User: How can a small protein grip a helical surface where greasy leucine and methionine side chains lie among charged arginines and glutamates? The target is the DNA polymerase beta domain protein region from Desulfonatronospira, and the design is a 71-residue minibinder.

Target: MKPAPADIADRVEPVLSQHRQVIAAYLFGSAASGRLRPGSDIDIAVLLDERAGKFDRKEELERLHPPLCRALRHDVHLVFLNQASCLLLGQVIDKGVLLYVSDQEQLSLFRMRSLTLYTEFAPYMRMFRESMKKKVSKA

Starting binder: LDYLRRHAERIRNPEDGRAFLREAERYYPRKVRSAPSSEAEAYYEDFRRVVAPVFAWMYEGIDLQEAIRLA

Computed backbone of the complex, before any changes:
Amino acid sequence: MKPAPADIADRVEPVLSQHRQVIAAYLFGSAASGRLRPGSDIDIAVLLDERAGKFDRKEELERLHPPLCRALRHDVHLVFLNQASCLLLGQVIDKGVLLYVSDQEQLSLFRMRSLTLYTEFAPYMRMFRESMKKKVSKA
Amino acid sequence: LDYLRRHAERIRNPEDGRAFLREAERYYPRKVRSAPSSEAEAYYEDFRRVVAPVFAWMYEGIDLQEAIRLA
């Protein structure tokens, strides 16, 4: 079954809105691009509020993952943006679909910090891309 | 929106580009914190449009004026 992003957003909203720590959630990966294959997980990235302190990743997974799977009637791959690599952040923010937001100010500030971090990493990414071009073009 | 156009004539070299980006990184978060939350997304989009052309110029070699036009 291939749920549309709007359907996913409607189903996750009741789950996410019950958790005050959730600032926002994004759909990413194949589901966000409309290329979800049978048997593949729905990729969801969640941004948690850390202003009151660090969160326990295992504890938050236990609180969020089962209800999300039930709401979507589908396996979910759940990641936290707070702990995402620069590459994952770029994928989610650039290519992802916003599913839910409870605090637009905090989301916008996070997105600015993520873009700033990505630009600081850019020189290394250019060198990496050039190396990858050589590997791809080798025949 | 007009922020980049007003300052584009002052960007001559990578050091000017980095200074411009540092200014944008101070300015836009301040605006988001001081504005109604309904405006936060608009400030992020403006920040992105300001940063992306300078990024493309500095790291991808795209002419700055052309990158501004494409943004």

Advisor: It has to cover the nonpolar groups while leaving the charges water or a partner. Here the binder faces the site with helices 2 and 3. All structures and effects on binding are computed estimates, not measurements. Each mutant is built from and compared with the template, the best design so far.

User: On binder helix 3, Glu41 hydrogen-bonds to target Gln104 and forms a salt bridge with Arg111, Phe47 rests on target Met112 and Leu115, and Glu60 has no steady contact. Could p.Glu41Gln/p.Phe47Val/p.Glu60Met boost predicted binding?

Advisor: No, it is predicted to reduce binding, and no reliable bound arrangement emerges. Losing the charge or the aromatic ring could be responsible, but the changes cannot be separated.

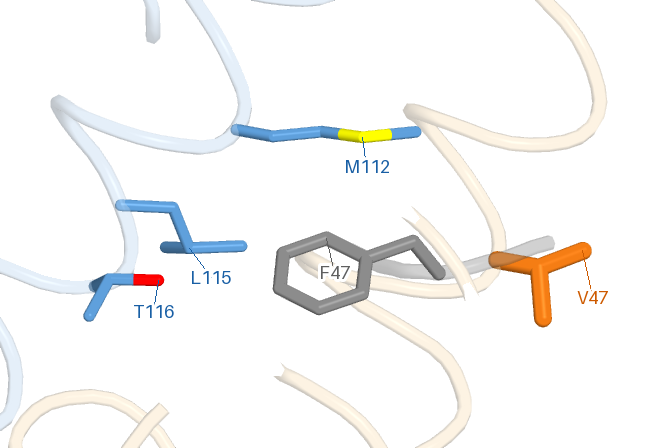
Binder p.Phe47Val laid onto the template's pose by target Met112, Leu115 and Thr116, with the old side chain gray, the new orange and the target's residues blue. Only one of the repeated predictions is pictured each time, with dashes for its possible hydrogen bonds; the text goes by what most predictions agree on, which may be fewer bonds.

User: Binder Phe55, on helix 3, touches target Thr119 and Ala122. Is p.Phe55Leu enhancing, neutral or detrimental for modelled affinity?

Advisor: About neutral, so the template stays. Leucine keeps the Thr119 contact without reaching Ala122, suggesting that a smaller nonpolar group suffices here.

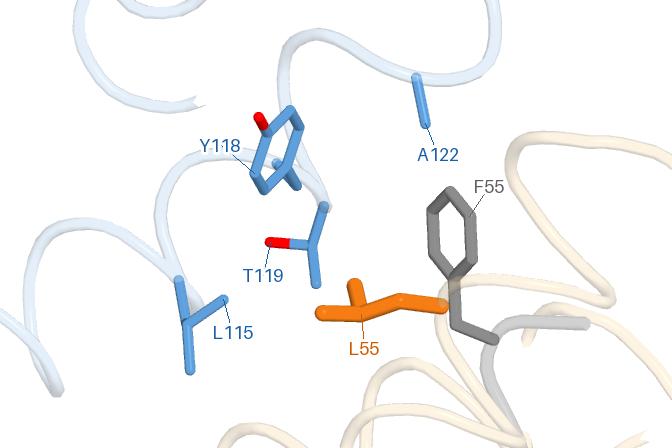
Binder p.Phe55Leu with target Leu115, Tyr118, Thr119 and Ala122.

User: Binder Glu25, on helix 2, lies against target Thr116, near the like charge of Glu120, while binder Glu41 pairs with target Gln104 and Arg111. Is p.Glu25Tyr/p.Glu41Gln expected to keep, gain or lose binding?

Advisor: It is expected to lose binding, and its placement is uncertain. Both weaker mutants so far neutralize Glu41, which hints that its salt bridge helps, though neither isolates that change.

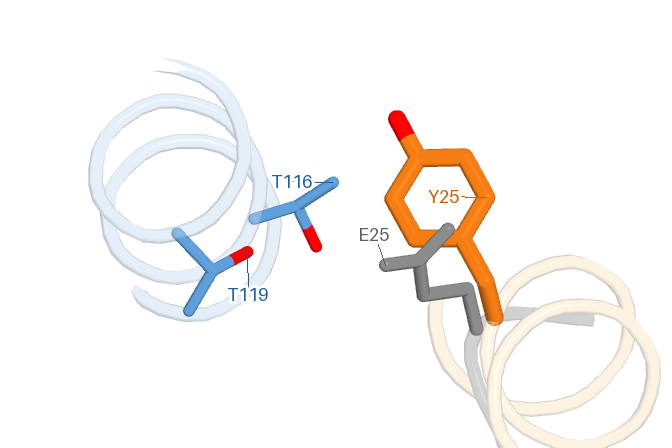
Binder p.Glu25Tyr laid onto the template's pose by target Thr116 and Thr119.

User: Binder Asp46 and Met58, on helix 3, make no lasting target contact. Is p.Asp46Glu/p.Met58Arg favourable?

Advisor: Yes, it is predicted to be favourable, and it becomes the template. Neither new residue settles against the target, but binder Phe47 gains target Thr116 and binder Phe55 loses target Ala122. Glutamate suits helices better than aspartate, so an indirect effect is plausible, although the contacts do not settle the cause.

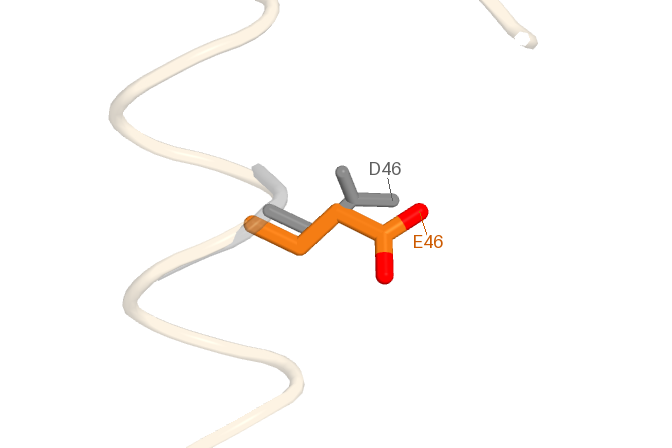
Binder p.Asp46Glu, with the old binder laid onto the new pose and no target residue close enough to draw.

User: Binder Tyr59, on helix 3, now only grazes target Thr119. Does p.Tyr59Phe leave binding unchanged?

Advisor: No, predicted binding goes down. Phenylalanine meets target Pro123, while binder Phe47 loses target Thr116. Only the hydroxyl is removed, so a polar ring tip seems useful here.

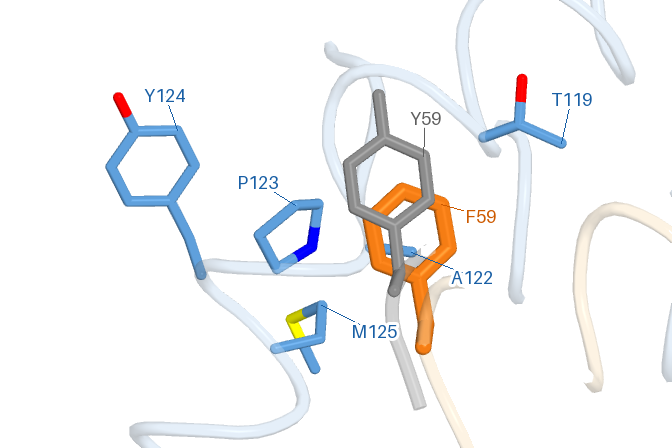
Binder p.Tyr59Phe near target Thr119, Ala122 and Pro123.

User: Binder Arg33, on helix 2, leans on target Leu109, while binder Phe55 contacts target Thr119 and binder Tyr59 brushes it. Could p.Arg33Ile/p.Phe55Gln/p.Tyr59Glu boost binding?

Advisor: No, modelled binding falls sharply, with no dependable pose. Replacing aromatic rings with polar groups may strip nonpolar cover from this end of the site, though the change at 33 could also contribute.

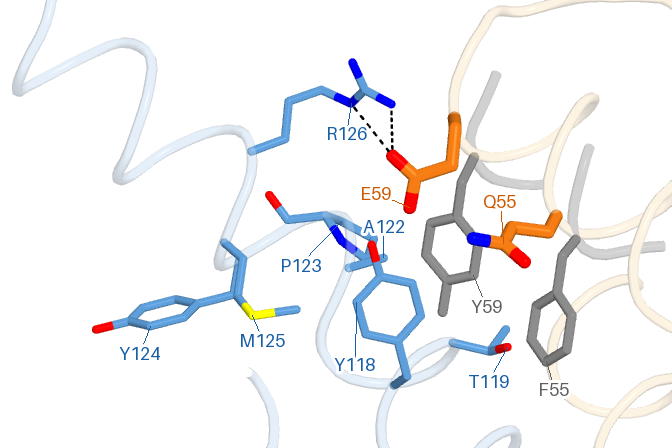
Binder p.Phe55Gln/p.Tyr59Glu near target Tyr118, Thr119, Ala122 and Pro123.

User: Given that contact between binder Arg33 and target Leu109, how would you classify p.Arg33Gln?

Advisor: Detrimental to predicted affinity. Glutamine still touches Leu109, so the contacts do not explain the loss. Arginine's length or charge may matter.

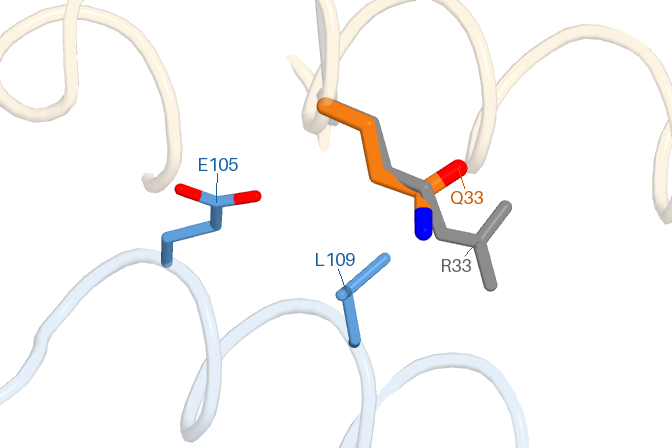
Binder p.Arg33Gln with target Glu105 and Leu109.

User: Binder Tyr44, on helix 3, lies against target Arg111 and Met112. Should p.Tyr44Leu keep, gain or lose binding?

Advisor: It is expected to lose a great deal, and the binder cannot be placed with confidence. A broad, flat ring can cover both arginine and methionine, which branched leucine probably cannot match.

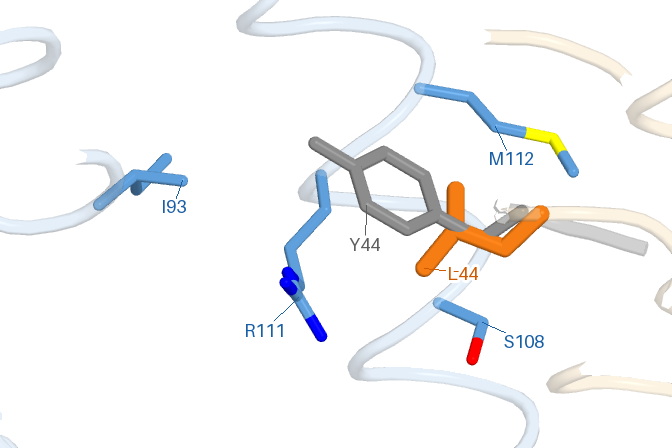
Binder p.Tyr44Leu laid onto the template's pose by target Ile93, Ser108, Arg111 and Met112.

User: Binder Arg49, also on helix 3, has no regular partner on the target. Is p.Arg49Phe a favourable change?

Advisor: No, it is computed to be strongly unfavourable, leaving no trustworthy pose. Direct contacts offer no explanation. Swapping a charge for a greasy ring might disturb the binder's own fold.

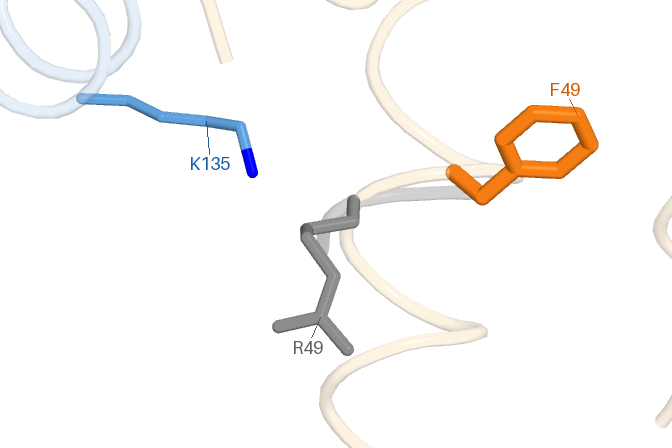
Binder p.Arg49Phe laid onto the template's pose by target Lys135.

User: Binder Pro29, in helix 2, touches target Met112. Does binding stay level with p.Pro29Gln?

Advisor: No, predicted binding goes up, and this mutant becomes the template. Glutamine keeps Met112, rests on target Leu109 and hydrogen-bonds to its backbone. Binder Arg18 now contacts target Glu120, binder Arg22 forms a salt bridge with it, and binder Glu25 reaches Met112, although binder Phe47 loses target Thr116. The amide supplies a donor that proline lacks, and removing proline may let helix 2 sit better along the site.

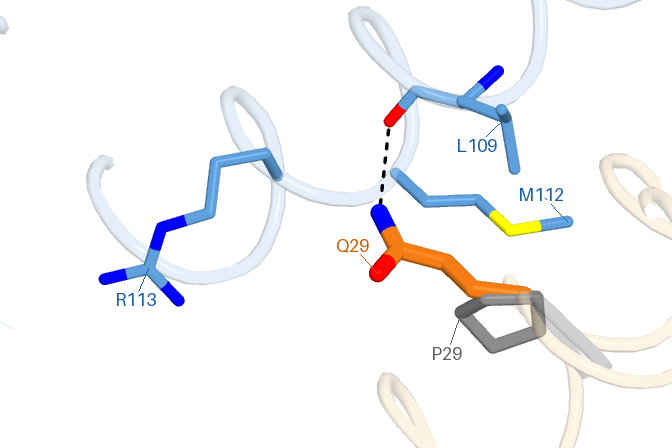
Binder p.Pro29Gln with target Leu109, Met112 and Arg113.

User: Binder Asn13 in a loop, Trp57 on helix 3 and Leu70 on helix 4 all lack steady target contacts. Could p.Asn13Thr/p.Trp57Phe/p.Leu70Arg boost binding?

Advisor: Yes, it boosts predicted binding, and all three changes enter the template. The new residues also lack steady contacts, leaving the gain unexplained. The binder's fold or surface may benefit, but no single change can be credited.

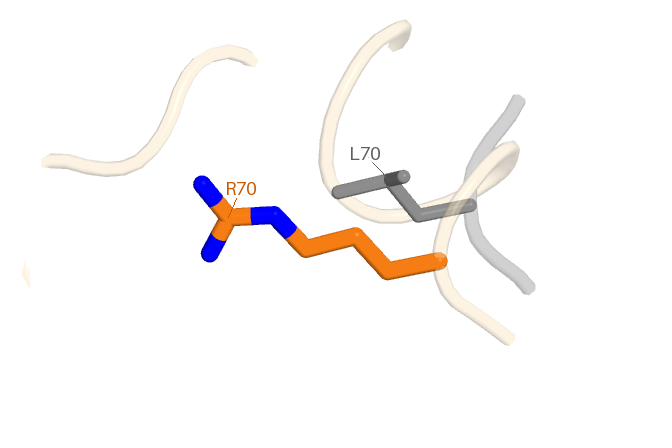
Binder p.Leu70Arg, with no target residue close enough to draw.

User: On binder helix 2, Leu21 skims target Thr116 and Thr119, and Arg22 pairs with target Glu120 near the like charge of target Arg113. Is p.Leu21Arg/p.Arg22Asn enhancing, neutral or detrimental?

Advisor: Severely detrimental in the prediction. Arg21 hydrogen-bonds to Thr119, but Asn22 gives up the salt bridge and scarcely reaches Thr116. Binder Arg18 loses Glu120 and binder Val51 loses target Leu115. Binder Glu41 recovers its bonds to target Gln104 and Arg111, which have faded in the template. The losses around Glu120 and Leu115 plausibly outweigh these gains.

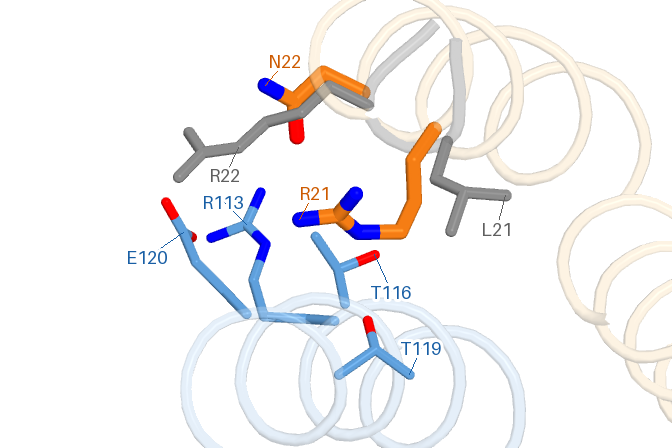
Binder p.Leu21Arg/p.Arg22Asn with target Arg113, Thr116, Thr119 and Glu120.

User: Binder Tyr44 still covers target Arg111 and Met112. Would p.Tyr44Pro keep, gain or lose binding?

Advisor: A large loss is predicted, with no well-defined complex. Proline removes the aromatic ring and a backbone hydrogen-bond donor, so it probably damages both the packing and helix 3.

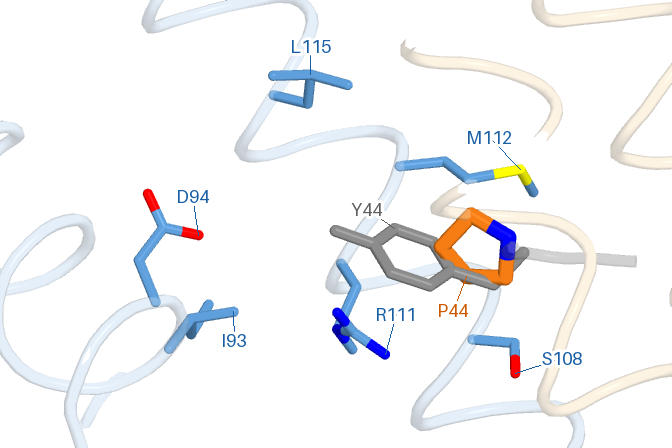
Binder p.Tyr44Pro near target Ser108, Arg111, Met112 and Leu115.

User: Binder Gln29 contacts target Leu109 and Met112 and bonds to the Leu109 backbone. Is p.Gln29Trp favourable?

Advisor: No, it is modelled as unfavourable. Tryptophan touches Leu109 but loses the hydrogen bond and Met112, suggesting that a slender polar side chain fits better than a bulky ring.

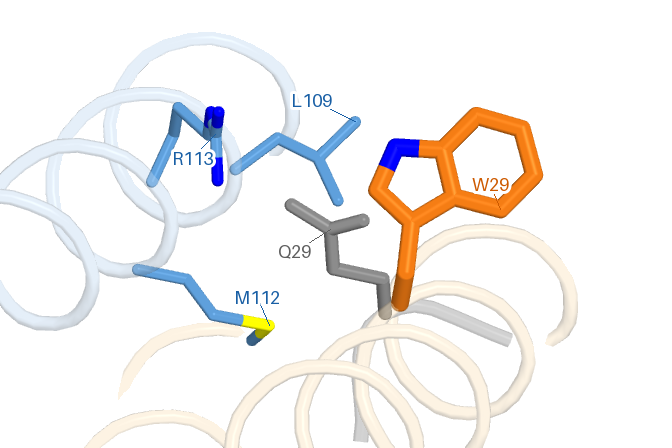
Binder p.Gln29Trp with target Leu109, Met112 and Arg113.

User: Binder Phe47 sits against target Met112 and Leu115, and its helix 3 neighbour Arg48 also meets Leu115. Does p.Phe47Ala/p.Arg48Leu leave binding unchanged?

Advisor: No, computed binding drops steeply, and no convincing pose remains. Alanine probably leaves the nonpolar patch uncovered, though the loss of Arg48 may share the blame.

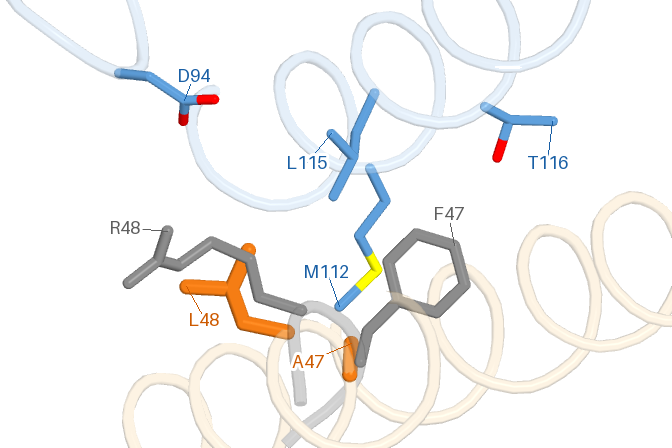
Binder p.Phe47Ala/p.Arg48Leu laid onto the template's pose by target Asp94, Met112, Leu115 and Thr116.

User: Binder Ala40, on helix 3, touches target Gln104 and makes a backbone hydrogen bond to Ser108. Binder Glu41 now only brushes those residues and target Arg111, while binder Phe47 covers target Met112 and Leu115. Could p.Ala40Asp/p.Glu41Gln/p.Phe47Gln boost binding?

Advisor: No, it greatly reduces predicted binding, and the placement is unreliable. An amide would suit the greasy patch poorly, and aspartate may be costly at the close approach of position 40, but neither effect is isolated.

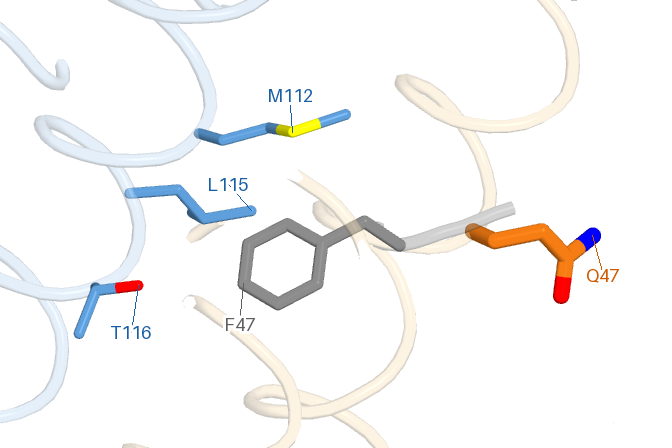
Binder p.Phe47Gln laid onto the template's pose by target Met112, Leu115 and Thr116.

User: Binder Ser37, on helix 3, lightly touches target Gln104, and binder Tyr44 rests on target Arg111 and Met112. How would you classify p.Ser37Asp/p.Tyr44His?

Advisor: Detrimental to modelled affinity. Histidine keeps tyrosine's partners, and binder Glu41 regains its salt bridge with Arg111, but Asp37 sits near target Asp103 and Glu105. Charge repulsion, the smaller ring or both may account for the loss.

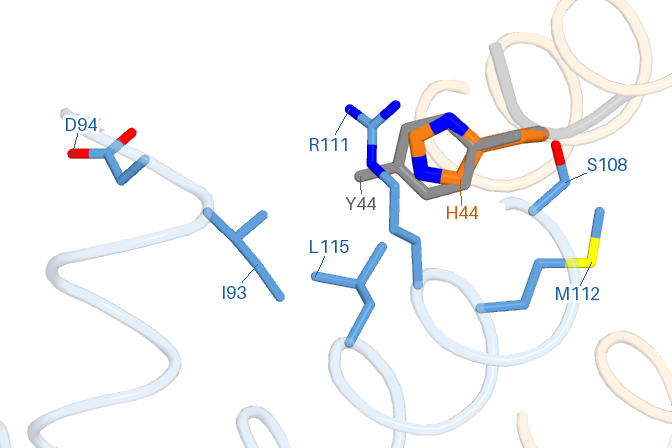
Binder p.Tyr44His near target Ser108, Arg111, Met112 and Leu115.

User: Which design is best overall?

Advisor: The template carrying p.Asn13Thr/p.Pro29Gln/p.Asp46Glu/p.Trp57Phe/p.Met58Arg/p.Leu70Arg. It is predicted to bind far better than the starting design, with a confidently modelled interface.

Final binder: LDYLRRHAERIRTPEDGRAFLREAERYYQRKVRSAPSSEAEAYYEEFRRVVAPVFAFRYEGIDLQEAIRRA

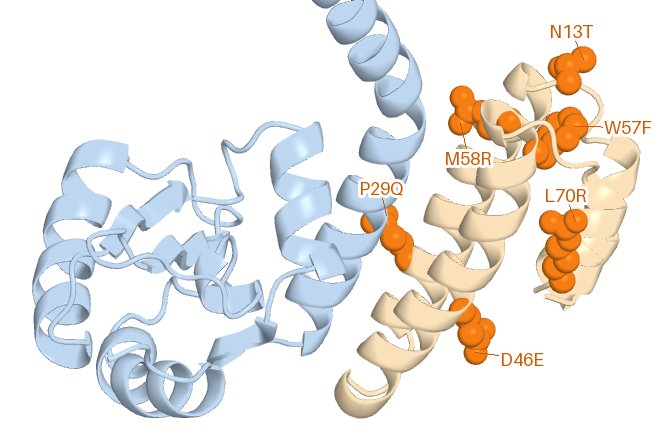
The whole final complex, with the target pale blue, the binder pale orange and side chains that differ from the start as orange spheres.

User: What does this target want from a binder?

Advisor: The predictions favour nonpolar cover over target Leu109, Met112 and Leu115. Binder Tyr28, Val32 and Arg33 supply it from helix 2, and Tyr44, Phe47, Arg48 and Val51 from helix 3. The case for an aromatic ring is clearest at 44, since Phe47 changes only alongside other residues. At binder position 55, leucine serves about as well as phenylalanine.

Around that patch, they favour matched polar groups. In the final complex, binder Gln29 and Tyr59 hydrogen-bond to the backbones of target Leu109 and Thr119 respectively, and the backbone of small binder Ala40 bonds to target Ser108. Binder Arg18 and Arg22 form salt bridges with target Glu120, while binder Glu25 pairs with target Arg113 and hydrogen-bonds to Thr116.

In the binder, the predictions argue against proline at 29 or 44, tryptophan at 29, glutamine at 33, leucine at 44 and removing the hydroxyl at 59. Less certainly, they disfavour a small or polar residue at 47, losing Arg22, and an acid at 37. Positions without steady contacts matter too, as the predicted cost of replacing binder Arg49 with phenylalanine shows.